# A nanobody against a DUF3841 protein, residue by residue

Let's start with an asparagine. It sits on a helix of our target, a DUF3841 domain-containing protein from Bacillota, offering a polar amide at a site rich in aromatic rings and acidic loops.

Here is the target: MGSNRSGSEQSGNEKNRNEKVTLWTRQPVSSLEQIKKDGVYRTKKQYIEEYFEDIAPYFLNLYSWFTEQASKIVPKPDGVEFPVWCSISEEYMLRPIEGTVVYVLEVKENEIVYFDSFKWDLVLNHLYIPKDEEDLKQYQEELEQKGFKDSFSFIEGKYAAAYPWERKRVMDSWVRIFEIDEWHPMKVQANIWEIREEQIREVIPYQP

And here is our starting nanobody, numbered sequentially along its chain: EVQLVESGGGLVQAGGSLRLSCVASGIIIEYRPIAWYRQPPGNERDWVATIFRGLISYADSVKGRFTVSRDNAKNTLYLQMNSLEPEDTATYYCWDRFRDIWGQGTLVTVSS

Backbone model:
Amino acid sequence: MGSNRSGSEQSGNEKNRNEKVTLWTRQPVSSLEQIKKDGVYRTKKQYIEEYFEDIAPYFLNLYSWFTEQASKIVPKPDGVEFPVWCSISEEYMLRPIEGTVVYVLEVKENEIVYFDSFKWDLVLNHLYIPKDEEDLKQYQEELEQKGFKDSFSFIEGKYAAAYPWERKRVMDSWVRIFEIDEWHPMKVQANIWEIREEQIREVIPYQP
Amino acid sequence: EVQLVESGGGLVQAGGSLRLSCVASGIIIEYRPIAWYRQPPGNERDWVATIFRGLISYADSVKGRFTVSRDNAKNTLYLQMNSLEPEDTATYYCWDRFRDIWGQGTLVTVSS
């Protein structure tokens, strides 16, 4: 997932929220047929299952959590189950690979949920997201005192049932993915709920 | 920059063993869902195994013969292949599913 943000505003005024911004997203080439047929492309559970195969349940659970939380910020259309993630920067977009295309989209900013992809990597690893460096240091000290390497054990594995307060604390921290500390295009990514045909400005094919 | 480099391939007799390595740079391999794939000559890539943190899974064709392990200090993933069969002949790749990054591959040839 990559990013590029035009302009300098992280949340700007009402004028900026209604403006269109450019996003980049790599999708299966089969999405072209769906858009041609239906006028819209949405992520389906089976695409996630095919991509992750045997470990798909782990990621489906977290993607569903993301969908639920992001829908509180920008309501999702009926029938949408999973996110479409985009780069805000051409420089940091995922490049086309065999079997994929990259859509260049023009999207109204009020349809976008921005998130910090580095913080999202912490969620993917069941890790605590600290408020700041002092909180991180304090949390690491608490883990050491309890004899744990990281917070993964509170979510998965043999200790998950034994530490319900620690589990809750970790999971409560995950909404911080939506708190953008630095609007760097490598860190910030965009969530949209679907790709509509009228949003597509360009389709970049794979070129071997 | 992110890079995955496979090594340890070579020629081995049927029934033998071989250990492949996948060395990562630019990422922390423990925090990535890394898969081993193989491409037999003239065929499509086939999934072999996946490791992510403590989650490990294997294709049915290699269960009980292949073992994935990870050395976090060396940022290296291993594929221990035992009881090798001629059908295991392929180029073996490691793949970071999260960032969609592939290594260049290492060739394994199993002779009868």
């Amino acid at each position: 997932m990559g990013s590029n943000r035009s302009g300098s505003e992280q949340s700007g005024n009402e004028k900026n929220r209604n403006e269109k911004v450019t996003l980049w997203t790599r999708q299966p080439v089969s999405s072209l047929e769906q858009i041609k047929k239906d006028g819209v492309y949405r992520t389906k559970k089976q695409y996630i299952e095919e991509y992750f195969e045997d470990i798909a349940p782990y990621f489906l659970n977290l993607y569903s959590w993301f969908t639920e939380q992001a829908s509180k910020i920008v309501p999702k259309p009926d029938g949408v189950e999973f996110p479409v993630w985009c780069s805000i920067s051409e420089e940091y977009m995922l490049r086309p690979i065999e079997g994929t295309v990259v859509y260049v989209l023009e999207v109204k900013e009020n349809e976008i949920v921005y998130f910090d992809s580095f913080k999202w990597d912490l969620v993917l690893n069941h890790l605590y997201i600290p408020k700041d460096e002092e909180d991180l240091k304090q949390y690491q000290e608490e883990l050491e005192q309890k004899g744990f390497k990281d917070s993964f054990s509170f979510i998965e594995g043999k200790y998950a049932a034994a530490y319900p307060w620690e589990r809750k604390r970790v999971m409560d921290s995950w909404v911080r993915i939506f708190e953008i500390d630095e609007w760097h295009p490598m860190k910030v990514q965009a969530n949209i709920w679907e790709i509509r045909e009228e949003q597509i400005r360009e389709v970049i094919p794979y070129q071997p | 920059e992110v890079q995955l480099v496979e090594s340890g391939g070579g020629l081995v007799q049927a029934g033998g063993s071989l250990r492949l390595s996948c060395v990562a740079s630019g990422i922390i391999i423990e925090y990535r869902p890394i898969a081993w794939y193989r491409q037999p000559p003239g065929n499509e890539r086939d999934w072999v195994a996946t490791i992510f943190r403590g989650l490990i899974s294997y294709a049915d064709s290699v269960k009980g013969r292949f073992t994935v392990s990870r050395d976090n200090a060396k940022n290296t993933l291993y594929l221990q292949m035992n009881s090798l069969e001629p059908e295991d002949t392929a180029t073996y790749y490691c793949w970071d599913r999260f960032r969609d990054i592939w290594g260049q591959g290492t060739l394994v040839t199993v002779s009868s």

Every structure and binding outcome here is a prediction, with no measured affinity behind it. We compare each variant with the incumbent, the best design so far.

## Around the target's Asn125

That asparagine is Asn125. We begin by giving the binder asparagine in place of Phe52, in CDR2, and tyrosine in place of Phe98, in CDR3. Set against the incumbent, this variant's predicted affinity comes out behind. The binder's Phe52 lies against the target's Tyr58, Phe59 and Asn125, and its Phe98 against Asp121 and Leu124. Both replacements are more polar, which may suit these largely nonpolar contacts poorly, but the variant cannot be placed reliably and we cannot separate the mutations.

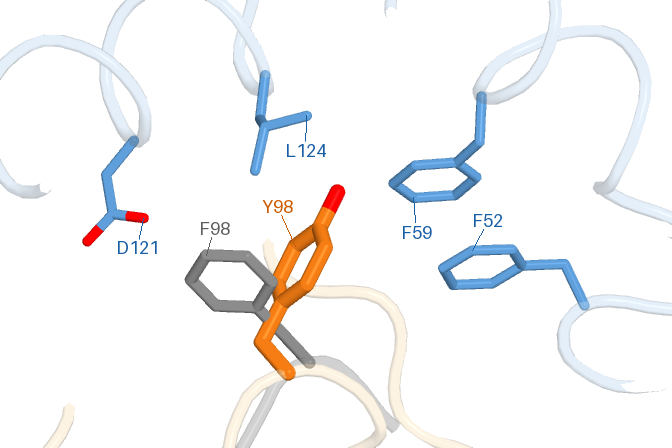
Tyrosine (orange) in place of Phe98 (gray), laid onto the earlier design's pose, with the target's Phe52, Phe59, Asp121 and Leu124 in blue. Throughout, dashed lines are the polar contacts of just the one model drawn; the description keeps to bonds found in a majority of the models.

Now take glutamine in place of Arg53, in CDR2. As far as predicted binding goes, it is detrimental. The arginine hydrogen-bonds to the target's Asn125, backbone included, forms a salt bridge with Asp150 and rests against Phe152. Glutamine is shorter and neutral, so presumably cannot do all this, though its binding geometry remains uncertain.

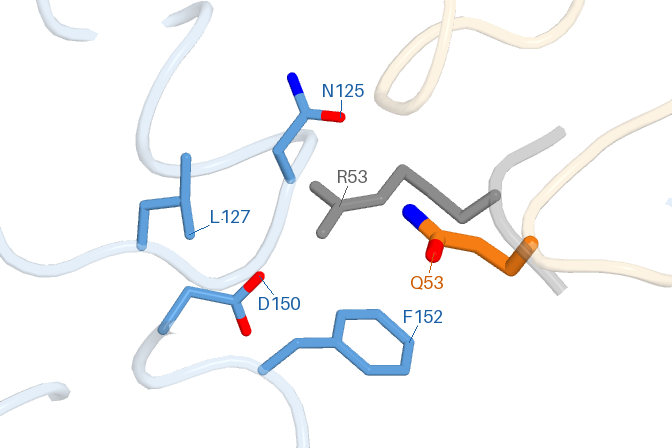
Glutamine in place of Arg53, with the target's Asn125, Leu127, Asp150 and Phe152.

What about tyrosine in place of Arg53? The modelled interface is plausibly less stable. A ring could in principle lie against the target's Phe152, but it brings no charge for Asp150. With no dependable pose, we can only infer that arginine's combination of reach and charge matters.

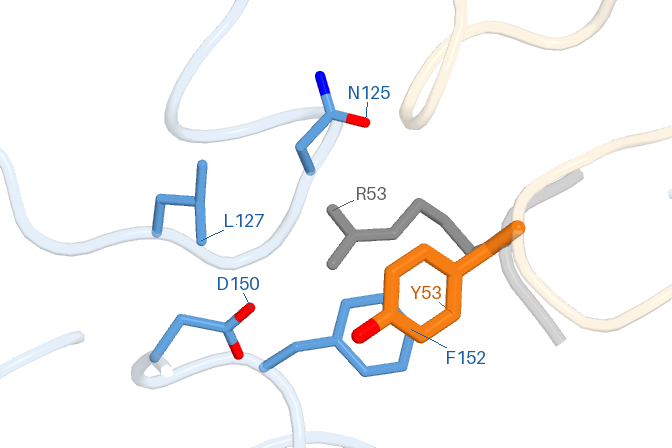
Tyrosine in place of Arg53, with the target's Asn125, Leu127, Asp150 and Phe152.

## CDR3 and the target's aromatic helices

In CDR3, we try leucine in place of Arg99 and glycine in place of Asp100. With this pair, the incumbent is predicted to be outperformed as a binder. The old residues formed salt bridges with the target's Asp121 and Arg26, respectively. Now Leu99 hydrogen-bonds to Arg26 through its backbone, and Gly100 only grazes the surface. The binder's Phe98 gains packing on the target's Phe52, while its Trp95 loosens from Tyr51. Perhaps the salt bridges scarcely repaid the cost of shedding water. We carry both mutations forward.

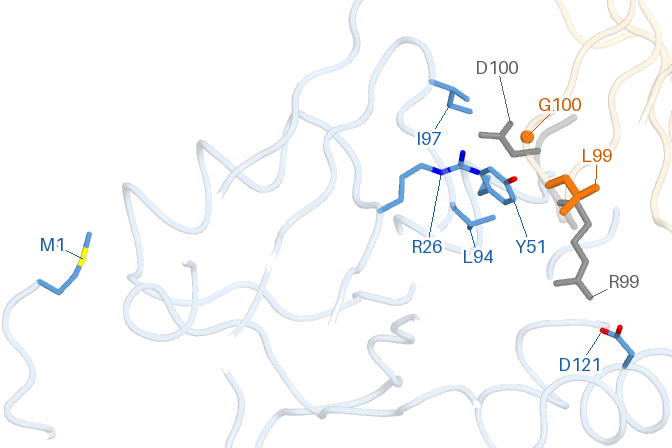
Leucine in place of Arg99 and glycine in place of Asp100, with target residues including Arg26, Tyr51, Leu94 and Asp121.

Next comes tyrosine in place of both Leu55, in CDR2, and Trp95, in CDR3. Apply these, and predicted binding goes down. In the incumbent, Leu55 leans on the target's Tyr58, and Trp95 just brushes its Tyr51 and Ile97. The variant has no trustworthy pose, so the contacts cannot say which tyrosine is responsible.

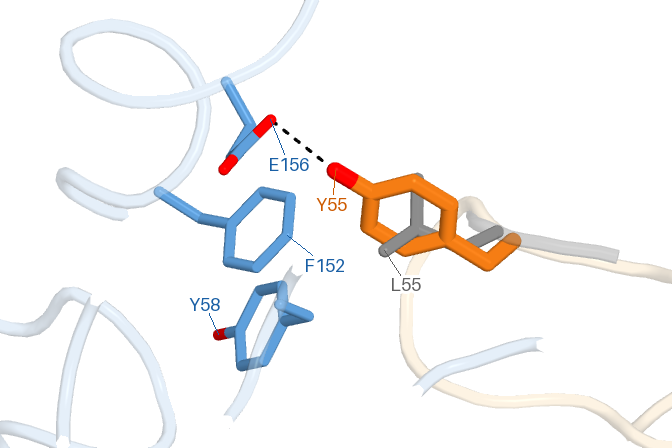
Tyrosine in place of Leu55, with the target's Tyr58, Phe152 and Glu156.

Consider isoleucine in place of Leu55, with phenylalanine in place of Leu99. This variant's computed affinity falls behind the incumbent's. At stake are Leu55's packing on the target's Tyr58 and Leu99's backbone bond to Arg26. Both new residues are hydrophobic, so shape may be the difficulty, but again the placement is unresolved.

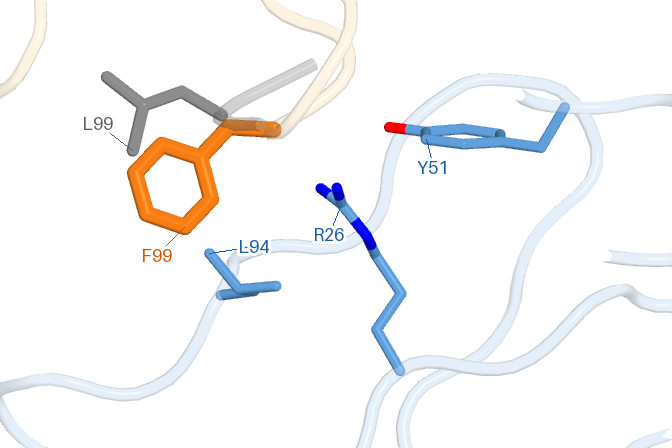
Phenylalanine in place of Leu99, with the target's Arg26, Tyr51 and Leu94.

We move to serine in place of Thr50, in CDR2, and isoleucine in place of Phe98. For predicted binding, the pair is about neutral. Serine gives up threonine's hydrogen bond to the target's Asp54 and its packing on Ile55. Isoleucine keeps the target's Phe59 and Leu124 but loses its Phe52. Elsewhere, the binder's Arg32 gains a salt bridge with Asp121, while its Arg53 loses the bond to the Asn125 backbone, among other shifts. Gains and losses may cancel, and the incumbent stays.

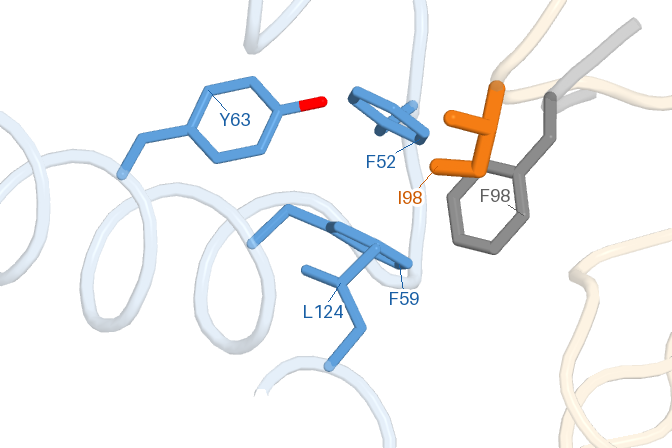
Isoleucine in place of Phe98, with the target's Phe52, Phe59, Tyr63 and Leu124.

## Along the target's Glu53–Asp54 loop

Here is a single CDR2 mutation, glycine in place of Ser57. The modelled interface is plausibly more stable. Serine touched and hydrogen-bonded to the target's Asp54; glycine hardly makes contact, but the binder's neighbouring Tyr58 now bonds to Asp54 through its backbone. Meanwhile, the binder's Arg97 and Phe98 lose a hydrogen bond and packing, respectively, with the target's Phe52. The serine's bond seems replaceable, although the contacts don't fully explain the gain. We keep the glycine.

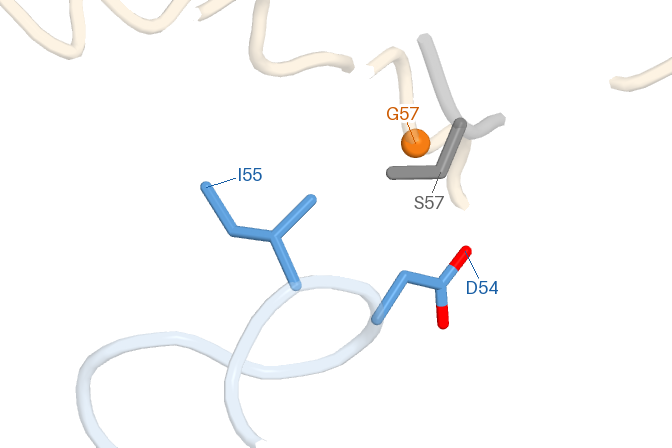
Glycine in place of Ser57, with the target's Asp54 and Ile55.

Back in CDR3, take lysine in place of Arg97 and isoleucine in place of Leu99. If these go ahead, the incumbent is predicted to be outperformed by a wide margin. Lysine retains arginine's hydrogen bonding to the target's Tyr51 and its packing on Tyr51 and Phe52, and adds a salt bridge with Glu53. Isoleucine keeps the backbone bond to Arg26 and reaches the target's Leu94, while the binder's Trp95 gains a hydrogen bond to Tyr51. The loop seems better seated, though neither mutation can claim sole credit. Both stay.

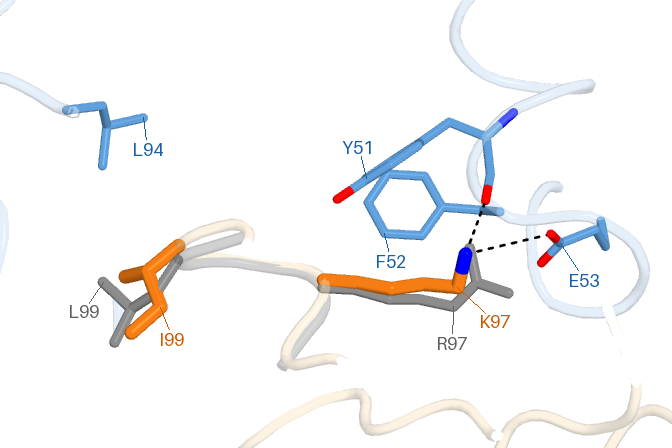
Lysine in place of Arg97 and isoleucine in place of Leu99, with the target's Tyr51, Phe52, Glu53 and Leu94.

## Back beside the target's Asn125

Suppose we put serine in place of Arg53 and tyrosine in place of Leu55. Predicted binding goes down sharply, and no reliable pose emerges. Serine is presumably too short to span the target's Asn125, Asp150 and Phe152, and tyrosine may fit poorly where leucine meets the target's Ile55 and Tyr58. Either or both could contribute.

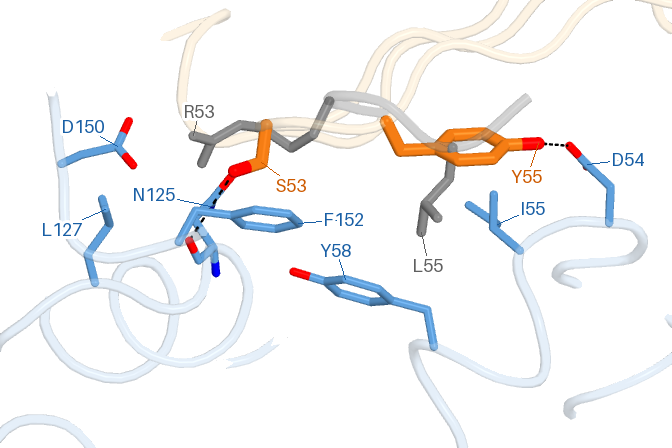
Serine in place of Arg53 and tyrosine in place of Leu55, with target residues including Ile55, Tyr58, Asn125, Asp150 and Phe152.

Now we try threonine in place of Tyr31, in CDR1, with tryptophan in place of Phe98. The predicted affinity comes out behind the incumbent's. Threonine preserves the packing and backbone bond with the target's Asn125, but tryptophan holds Leu124 while losing Phe59. The binder's Arg53 also loses its bond to the Asn125 backbone, and its Ile99 slips off Leu94. Either mutation might be shifting the loops.

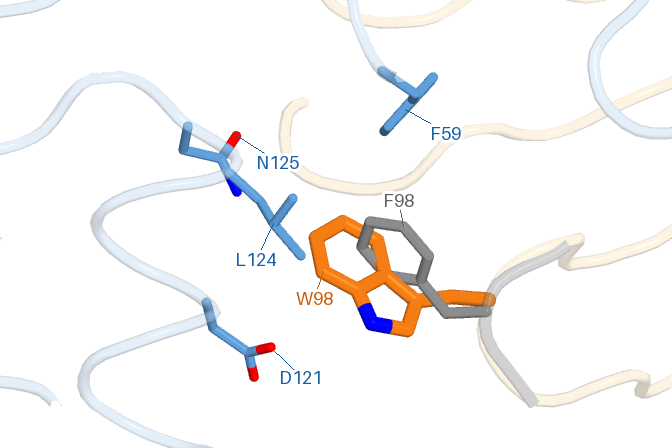
Tryptophan in place of Phe98, with the target's Phe59, Asp121, Leu124 and Asn125.

Then we have asparagine in place of Arg53 and leucine in place of Ile99. As far as modelled binding goes, this is strongly detrimental. The new asparagine still hydrogen-bonds to the target's Asn125 and touches Phe152, but the bond to the Asn125 backbone and the Asp150 salt bridge disappear. Leucine keeps Arg26 and loses Leu94. This fits a need for arginine's length and charge, though the leucine may share responsibility.

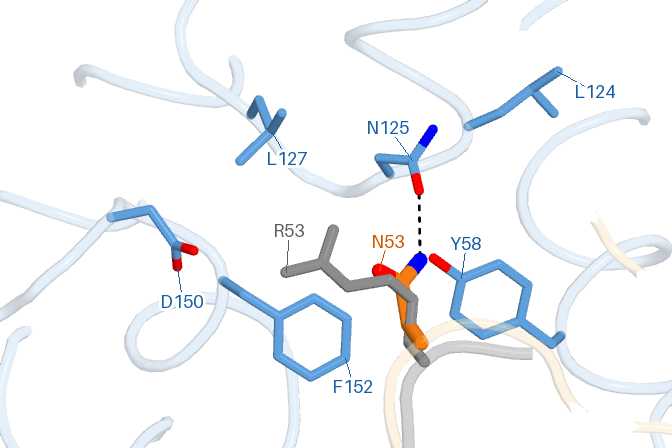
Asparagine in place of Arg53, with target residues including Asn125, Asp150 and Phe152.

## Across the site, from the target's Asp54 to Asn125

In CDR2, take phenylalanine in place of Gly57 and arginine in place of Tyr58. The predicted interface is plausibly as stable as before. The new ring covers the target's Asp54 and Ile55, which glycine only skimmed, and the binder's Phe52 also reaches Ile55. But the arginine loses tyrosine's backbone bond to Asp54 and forms no salt bridge. Added packing may offset the lost bond, and we keep the incumbent.

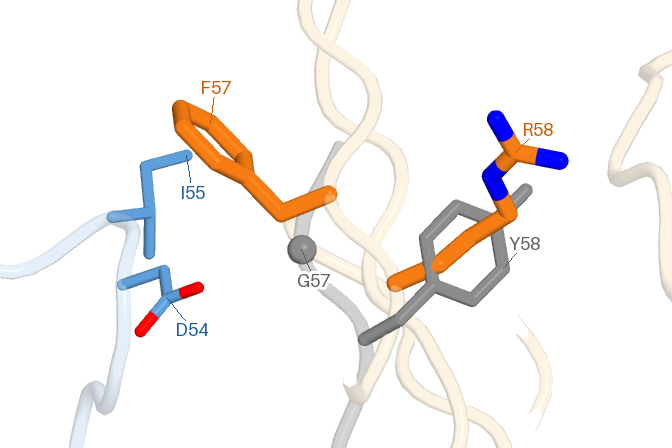
Phenylalanine in place of Gly57 and arginine in place of Tyr58, with the target's Asp54 and Ile55.

Next is phenylalanine in place of Ile56, in CDR2, with leucine in place of Lys97. With these, we expect the incumbent to be outperformed as a binder. Position 56 hardly touches the target before or after. Leucine keeps its own backbone bond to the target's Tyr51 and the packing on Tyr51 and Phe52, but gives up lysine's bond to the Tyr51 backbone and the Glu53 salt bridge. The binder's Tyr37 also loses Glu53, and its Ile99 loses Leu94. These losses don't explain an improvement; possibly a nonpolar side chain is cheaper to bury against those rings. Both mutations go forward.

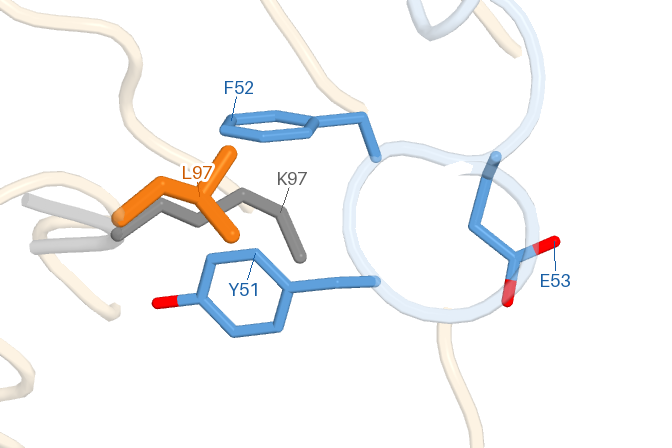
Leucine in place of Lys97, with the target's Tyr51, Phe52 and Glu53.

Consider histidine in place of Tyr31. If we apply it, predicted binding goes down. Histidine keeps the packing and backbone bond with the target's Asn125, yet the binder's Arg53 loses its bond to that residue's backbone, just as in the threonine variant. Tyrosine may help position the arginine, though that bond also vanished in an earlier variant that came out even.

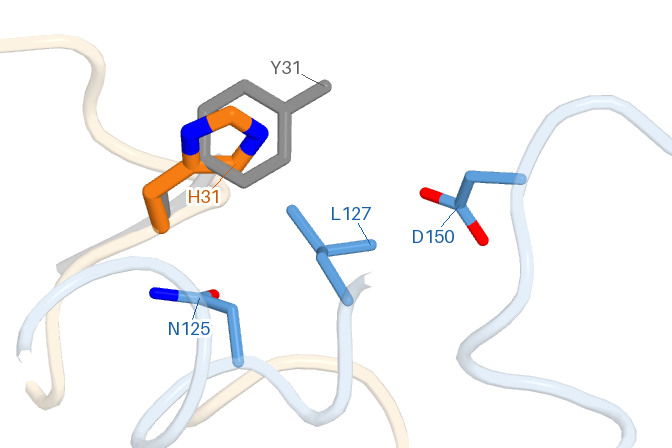
Histidine in place of Tyr31, with the target's Asn125, Leu127 and Asp150.

## What this target wants

Our best design carries Phe56, Gly57, Leu97, Ile99 and Gly100. It has a confidently modelled interface and is predicted to bind far better than the starting nanobody.

Here is its sequence: EVQLVESGGGLVQAGGSLRLSCVASGIIIEYRPIAWYRQPPGNERDWVATIFRGLFGYADSVKGRFTVSRDNAKNTLYLQMNSLEPEDTATYYCWDLFIGIWGQGTLVTVSS

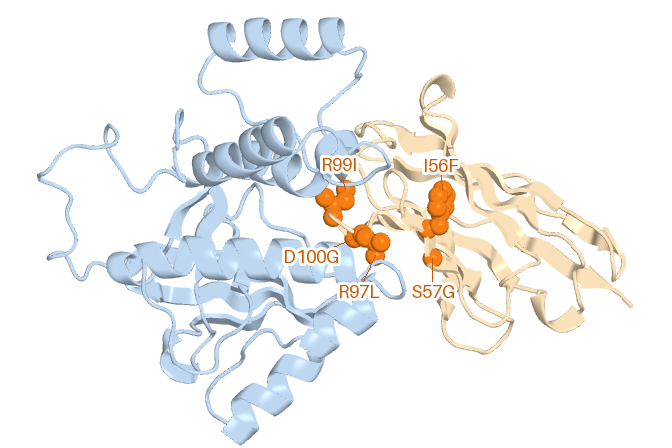
The final complex, with the target pale blue, the binder pale orange and the side chains that differ from the start as orange spheres.

So what do the predictions favor? First, a long, positive side chain at binder position 53, spanning the target's Asn125, Asp150 and Phe152, with Tyr31 alongside. Every variant that replaces either residue fares worse.

Second, they favor nonpolar cover for the target's aromatic helices. The binder's Phe52 and Leu55 meet the target's Tyr58, its Phe98 meets Phe59 and Leu124, and its Trp95 and Leu97 meet Tyr51. Most of this evidence comes from paired mutations, so individual preferences are tentative.

Third, they favor backbone hydrogen bonds, from the binder's Tyr58 to the target's Asp54 and from its Ile99 to Arg26, with glycine at positions 57 and 100.

The predictions argue against neutral residues at binder position 53 and, less firmly, aromatic ones at 55 and 99. They also caution against keeping a salt bridge for its own sake: the best design has no charged side chain left at positions 97, 99 or 100.